An arginine sat in the middle of a target strand, with another arginine before it and a lysine after it: three basic side chains in a row. Greasy strand residues lay near them, and acidic loops flanked the site. The target was mannose-6-phosphate isomerase, possibly just one domain of it, and the binder was a nanobody. No laboratory measurements went into this; the structures and the binding outcomes were all computed.

Here is the target: MKNDNFRTALWTGKFLQLTLMSIEDEIGVEMHPNLDQFIRLEQGEGIIMMGDSRDNLNFRRKVRDAYAIIIPAGIWHNLINTGREPIKLYSIYAPPQHPWGTVHETREDAEENH

And here is the nanobody we started from: QVQLAETGGGLVQPGGARTLSCAASESILGISFLGWYRQAPGKPRELVAEISAKGRKRYGDSLKGRFTISRDNAANTVNLQMNNLAPEDTALYYCNAVLEYDELYQSYWGQGTQVTVSS

Here is the predicted structure of the unmutated complex.
């Protein structure tokens, strides 16, 4: 399934939400206190960063297509793009994070509009 | 093993400016992340600024746009321009380098340089 938006909520159920993301630069430092997040990279390469605070992202690992990432609730994280092309990924939030039908065309839209 | 040497600290008046510099023992072109952190007495070390190998910058939330990180490849330094300094900026400032080894990353730290903003 093709996606060029920063985030597209493809399906939202009672217990989990599937989103597609296209990352030109980075997702942005964030933390979700009440959900776990699964990420699968389908294209591109980057660095996943995790830590116990916004200022302490000391777990860092190179990731690429076919890699899976689990981000437990409460863990600060960011994914940065280190390649020449956008990272394409899908993400599962459990439980859902974004409103049903959410589309953010750019990262800036996500920061302004949720 | 990369060694990092900070310079530029000292006493500064409120509202003043200061540039910190960090010299690396290896070429900064091969370093994945370079950054500045600070620690005031009794507080945890906090991010001030970080710059990636591609030039992407990240700043700590409390800085209100007053600080700018840059690379100087010719001087082999990473620099922190600090403007409009206030007493809350008083801290020991550390240079940090994050290098890749075999898909893992390791941090190296300088000894720190003290910045003191007088009242």

Numbers count along each chain as shown. The basic run was the target's Arg60, Arg61 and Lys62. The starting nanobody met it mostly with its third loop (CDR3), while its second loop (CDR2) reached toward the target's acidic Asp25. Each step below was compared with the parent, meaning the best design so far.

The first step made three substitutions: lysine 54 to threonine, arginine 58 to tyrosine, and valine 98 to glutamate. In the parent, Lys54 lay against the target's Thr82, Arg58 hydrogen-bonded to the backbone of the target's Arg54, and Val98 only grazed the target's Arg60. The triple variant was inferior by the score, so the parent stayed. The model could not place the new side chains reliably. Threonine's shorter reach may have cost the Thr82 contact, but the three effects cannot be separated.

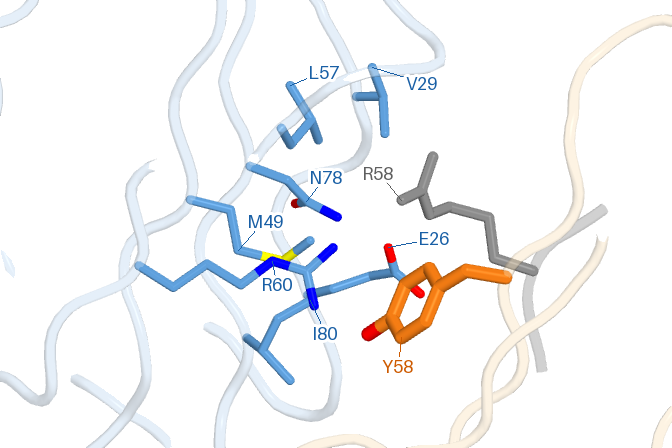
Close-up of arginine 58 to tyrosine, with the old side chain gray, the new one orange and target residues, including Val29, Arg60 and Ile80, blue. Here and below, any dashes link polar atoms that lie close in one sampled model; a bond that most other predictions lack is treated as absent in the text.

Next came arginine 56 to serine, arginine 58 to valine, and glutamate 103 to aspartate. Arg56 had formed a salt bridge with the target's Asp25, Arg58 had held the Arg54 backbone, and Glu103 had made slight contact with the target's Arg61, Lys62 and Tyr67. This one came out behind in the prediction, and the parent was kept. No trustworthy new contacts were available. Serine carries no charge to pair with Asp25, which may be part of the reason.

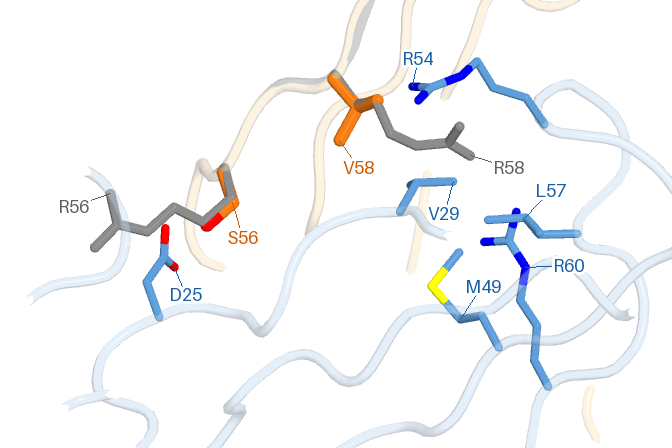
Close-up of arginine 56 to serine and arginine 58 to valine, laid onto the earlier pose, with the target's Asp25, Arg54 and Arg60 among the residues drawn.

The third step combined phenylalanine 33 to asparagine, arginine 56 to glutamine, and tyrosine 105 to histidine. Phe33, in the first loop (CDR1), had packed on the target's Ile47 and Ile80; Arg56 had paired with Asp25; Tyr105 had covered Ile47, Arg60 and Arg61. Predicted binding was weaker, and the parent held its place. The new arrangement was too uncertain to read. Polar asparagine probably suited the two isoleucines less well than an aromatic ring.

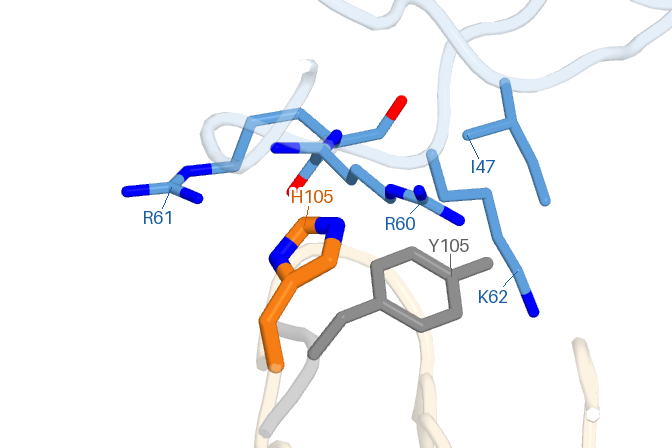
Close-up of tyrosine 105 to histidine, laid onto the earlier pose, with the target's Ile47, Arg60, Arg61 and Lys62 drawn.

Two substitutions followed: arginine 58 to methionine and leucine 104 to isoleucine. Arg58 had its hydrogen bond to the Arg54 backbone but also sat near the like-charged Arg60; Leu104 packed on Arg61. By the score this was level with the parent, which was therefore retained. Met58 made only slight contact with the target's Val29, Ile104 still packed on Arg61, and the binder's Leu47 gained a backbone-to-backbone hydrogen bond with the target's Asp55. Relief from the like charge may have offset the lost hydrogen bond.

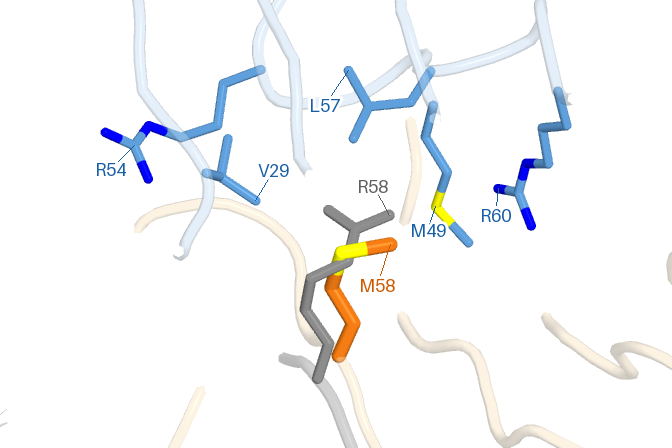
Close-up of arginine 58 to methionine, with the target's Val29, Arg54 and Arg60 among the residues drawn.

Then aspartate 102 became glycine and tyrosine 105 became phenylalanine. Asp102 had no steady target contact, while Tyr105 packed on Ile47, Arg60 and Arg61. The pair was far superior by the score and became the new parent. Phe105 kept all three contacts and added Lys62, which Gly102 lightly touched. Glu100 now packed on Lys62 as well as pairing with it, and Glu103 gained packing on Tyr67 and a backbone-to-backbone hydrogen bond with Lys62. Asp61 stopped packing on the target's Arg54. Phenylalanine's less polar ring may have suited the packing, but the two substitutions were never separated.

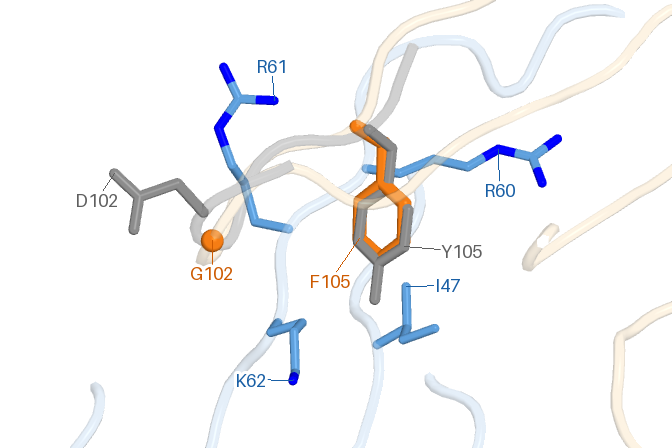
Close-up of tyrosine 105 to phenylalanine and aspartate 102 to glycine, with the target's Ile47, Arg60, Arg61 and Lys62 drawn.

From that parent, arginine 56 went to tyrosine and glutamate 103 to methionine. Arg56 still had its salt bridge with Asp25; Glu103 packed on Lys62 and Tyr67 and hydrogen-bonded to both. Together the changes were expected to hurt, and they were not carried forward. Tyr56 did find a hydrogen bond to the backbone of the target's Glu24 and packed on Asp25, and Met103 kept its packing. Phe33 also reached the target's Met49, and Lys54 hydrogen-bonded to the backbone of the target's Gly83. Those gains perhaps did not repay the loss of two charged side chains.

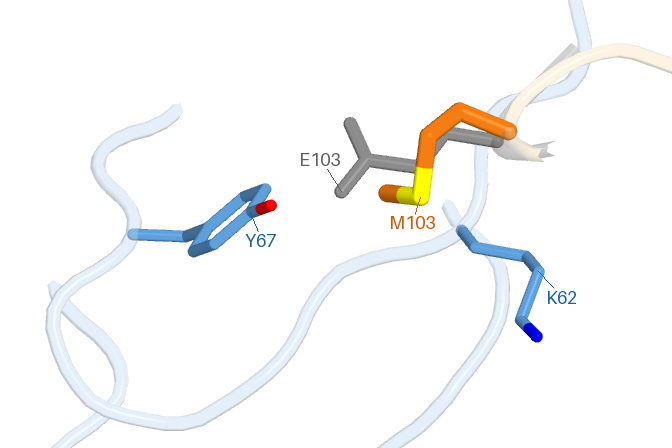
Close-up of glutamate 103 to methionine, with the target's Lys62 and Tyr67 drawn.

Now phenylalanine 33 to valine, arginine 56 to histidine, and arginine 58 to lysine. In this parent Phe33 packed on Ile47, Arg60 and Ile80, Arg56 paired with Asp25, and Arg58 held the Arg54 backbone. The triple variant fell far behind in the prediction, leaving the parent unchanged. Its contacts could not be modelled with confidence. Valine is smaller and has no ring, so it likely filled the Phe33 site poorly.

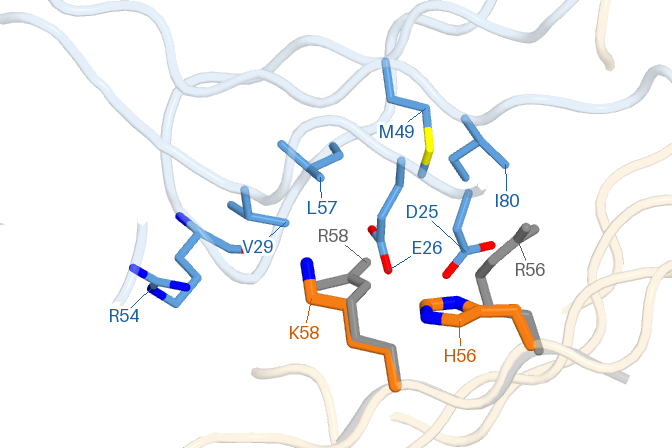
Close-up of arginine 58 to lysine and arginine 56 to histidine, laid onto the earlier pose, with the target's Asp25, Glu26 and Arg54 among the residues drawn.

Phenylalanine 33 to leucine came paired with glutamate 103 to threonine. The old residues covered the Ile47, Arg60 and Ile80 patch and the Lys62 and Tyr67 patch, respectively. Predicted binding was much weaker, and the parent stood. Nothing dependable could be said about the new contacts. Threonine lacks the negative charge that glutamate offered near Lys62, a plausible contributor.

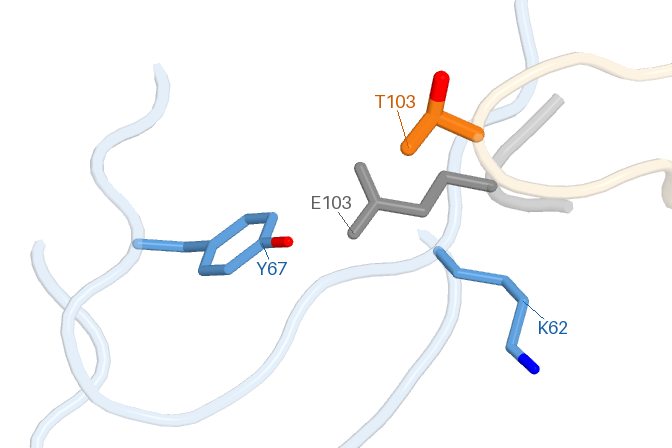
Close-up of glutamate 103 to threonine, laid onto the earlier pose, with the target's Lys62 and Tyr67 drawn.

What about arginine 56 to lysine, arginine 58 to phenylalanine, and leucine 104 to proline? The first kept a positive charge near Asp25, the second gave up the side chain that bonded to the Arg54 backbone, and the third replaced a residue packed on Arg61. The variant was far inferior by the score and was set aside. With no reliable pose, the contacts do not explain the size of the drop.

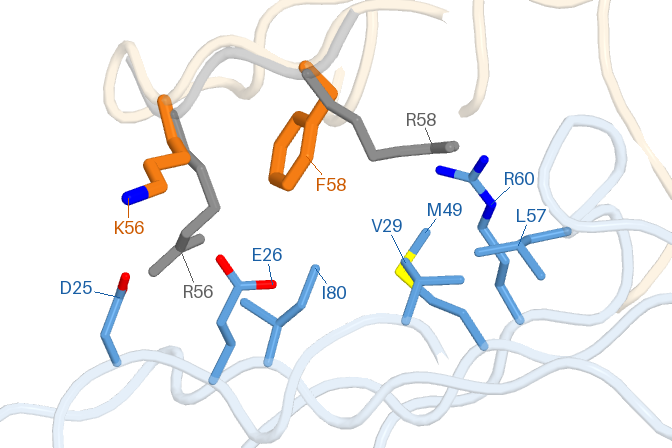
Close-up of arginine 58 to phenylalanine and arginine 56 to lysine, laid onto the earlier pose, with the target's Asp25, Val29 and Arg60 among the residues drawn.

A single substitution came next: leucine 104 to aspartate, at the residue packed on Arg61. It came out ahead in the prediction and became the parent. Asp104 still packed on Arg61 and added a salt bridge with it, while Asp61 regained its packing on Arg54. Opposite charge is the likely reason, and here no other substitution clouded the comparison.

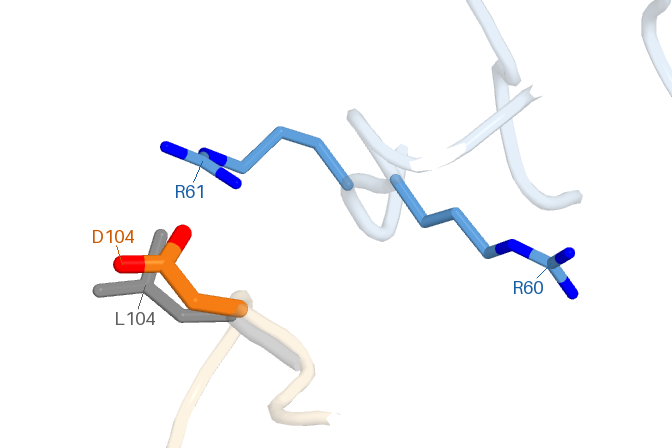
Close-up of leucine 104 to aspartate, with the target's Arg60 and Arg61 drawn.

Phenylalanine 33 to leucine then returned, this time with arginine 58 to glycine. Phe33 was now packing on Ile47, Met49 and Ile80, and Arg58 was bonded to the Arg54 backbone. The pair was expected to hurt badly, so the parent remained. The new pose was not dependable. Glycine has no side chain with which to replace arginine's hydrogen bond, which may have contributed.

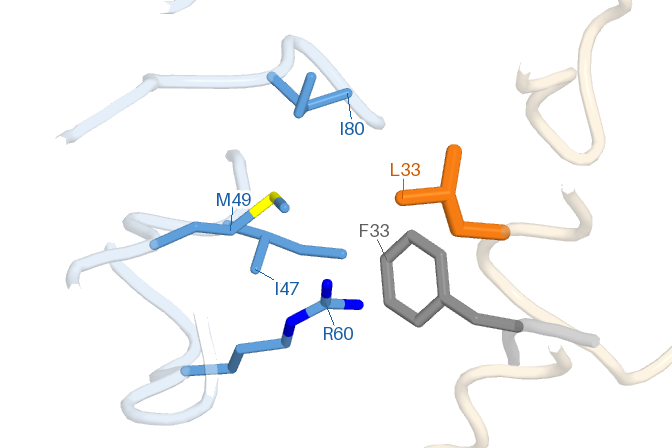
Close-up of phenylalanine 33 to leucine, with the target's Ile47, Met49, Arg60 and Ile80 drawn.

The following step changed aspartate 104 to tryptophan and phenylalanine 105 to lysine. Asp104 had its salt bridge with Arg61; Phe105 packed on Ile47 and all three basic residues. By the score the result was far inferior, and the parent was untouched. The model offered no firm new contacts. Lysine probably brought unwelcome positive charge to an already basic patch.

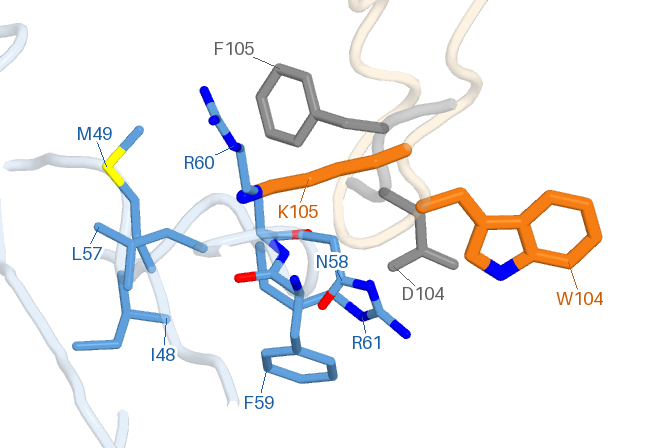
Close-up of phenylalanine 105 to lysine and aspartate 104 to tryptophan, laid onto the earlier pose, with the target's Arg60 and Arg61 among the residues drawn.

Glutamate 50 to tyrosine was tried alone. Glu50, in CDR2, had formed a salt bridge with Arg60. Predicted binding was far weaker, and the parent was kept. Although the new pose was unreliable, tyrosine has no negative charge with which to answer Arg60, the likeliest reason.

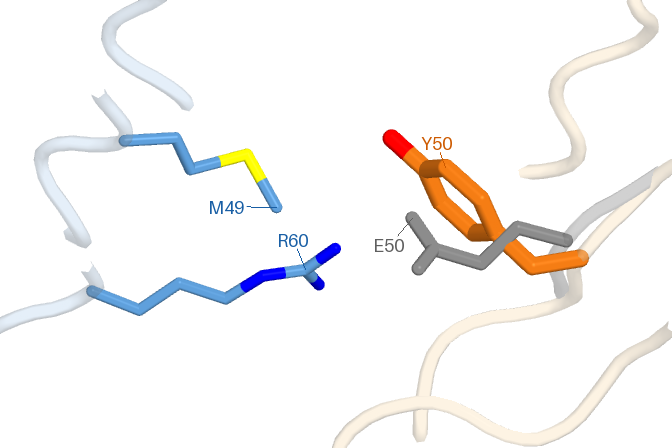
Close-up of glutamate 50 to tyrosine, laid onto the earlier pose, with the target's Met49 and Arg60 drawn.

Three substitutions then arrived together: serine 52 to leucine, valine 98 to arginine, and glutamate 103 to aspartate. Ser52 had no steady target contact, Val98 grazed Arg60, and Glu103 bonded to Tyr67 and, through its backbone, to Lys62. The set was superior by the score and became the parent. Leu52 packed on Ile80. Arg98 hydrogen-bonded to the target's Asn58 and packed on Arg60 despite the like charge. Asp103 kept the backbone bond and packed on Lys62, but lost Tyr67. Arg45 gained a hydrogen bond from its backbone to the target's Asn56, and the Lys54 bond shifted from the backbone of Thr82 to that of Gly83. Leucine's greasy match to Ile80 may have helped, though credit cannot be divided.

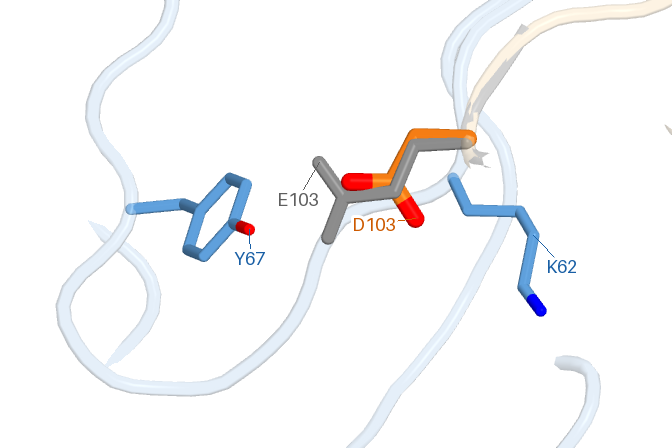
Close-up of glutamate 103 to aspartate, with the target's Lys62 and Tyr67 drawn.

Glutamate 50 to tyrosine reappeared, now with glycine 102 to aspartate. Glu50 still paired with Arg60, and Gly102 lightly touched Lys62. The pair landed far behind in the prediction, and the parent stayed. Its new contacts were again uncertain. Losing the Glu50 charge probably mattered, as it had when changed alone; the effect of Asp102 stayed hidden.

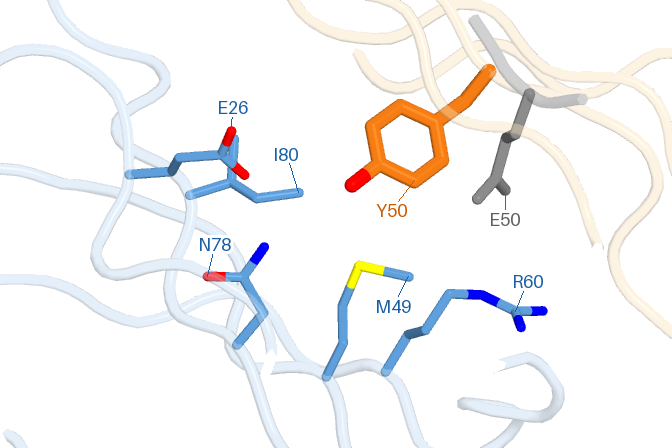
Close-up of glutamate 50 to tyrosine, with the target's Glu26, Arg60 and Ile80 among the residues drawn.

Glutamate 100 to leucine was another lone substitution, at the residue salt-bridged to Lys62. It was expected to hurt severely, and the parent was retained. Leu100 still packed on Lys62, and Leu47 gained a backbone-to-backbone hydrogen bond with Asp55. However, Phe33 lost Ile80, and both Asp103 and Phe105 lost their packing on Lys62. Contact without the opposite charge was probably not enough.

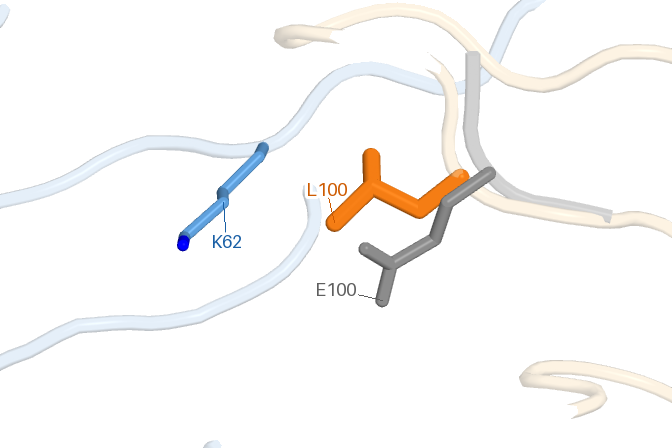
Close-up of glutamate 100 to leucine, with the target's Lys62 drawn.

The best design overall was therefore the one carrying leucine 52, arginine 98, glycine 102, aspartate 103, aspartate 104 and phenylalanine 105. It was far superior to the start by the score, with moderate confidence in its modelled interface: QVQLAETGGGLVQPGGARTLSCAASESILGISFLGWYRQAPGKPRELVAEILAKGRKRYGDSLKGRFTISRDNAANTVNLQMNNLAPEDTALYYCNARLEYGDDFQSYWGQGTQVTVSS

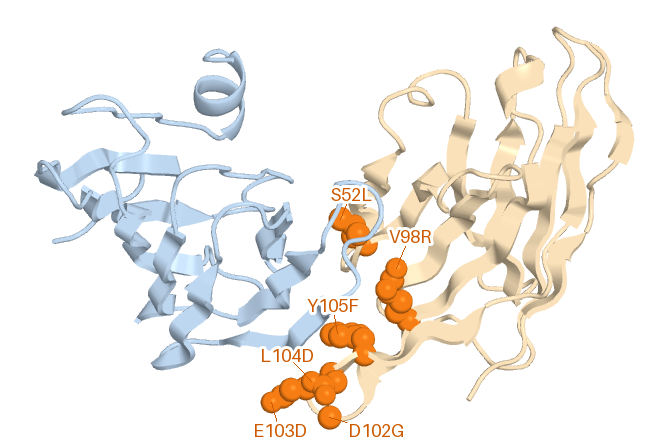
The whole final complex, with the target pale blue, the binder pale orange, and the side chains that differ from the start shown as orange spheres.

So what did this target want, as far as the predictions go? They favored acids facing the basic strand: Glu50 for Arg60, Glu100 for Lys62 and Asp104 for Arg61. These were the clearest lessons, because each was tested by a lone substitution. Position 105 favored an aromatic ring, with phenylalanine in the best design; histidine and lysine fell behind, though always in company. Phe33 looked worth keeping over the greasy strand residues, since asparagine, valine and leucine all appeared in losing sets.

Arg56, facing Asp25, also looked worth keeping: every set that replaced it lost, even the one with lysine. Arg58 was less clear, because methionine came out level in its pair while the other replacements sat in losing sets. Leu52, Arg98 and Gly102 belonged to winning combinations, but their separate value is unknown. Position 103 stayed open too, as aspartate appeared in both a losing and a winning set.

The predictions advise against giving up the acids at 50, 100 and 104, and caution against adding positive charge at 105. Arg98 shows that a positive residue near Arg60 is not always ruled out, at least when it finds other partners.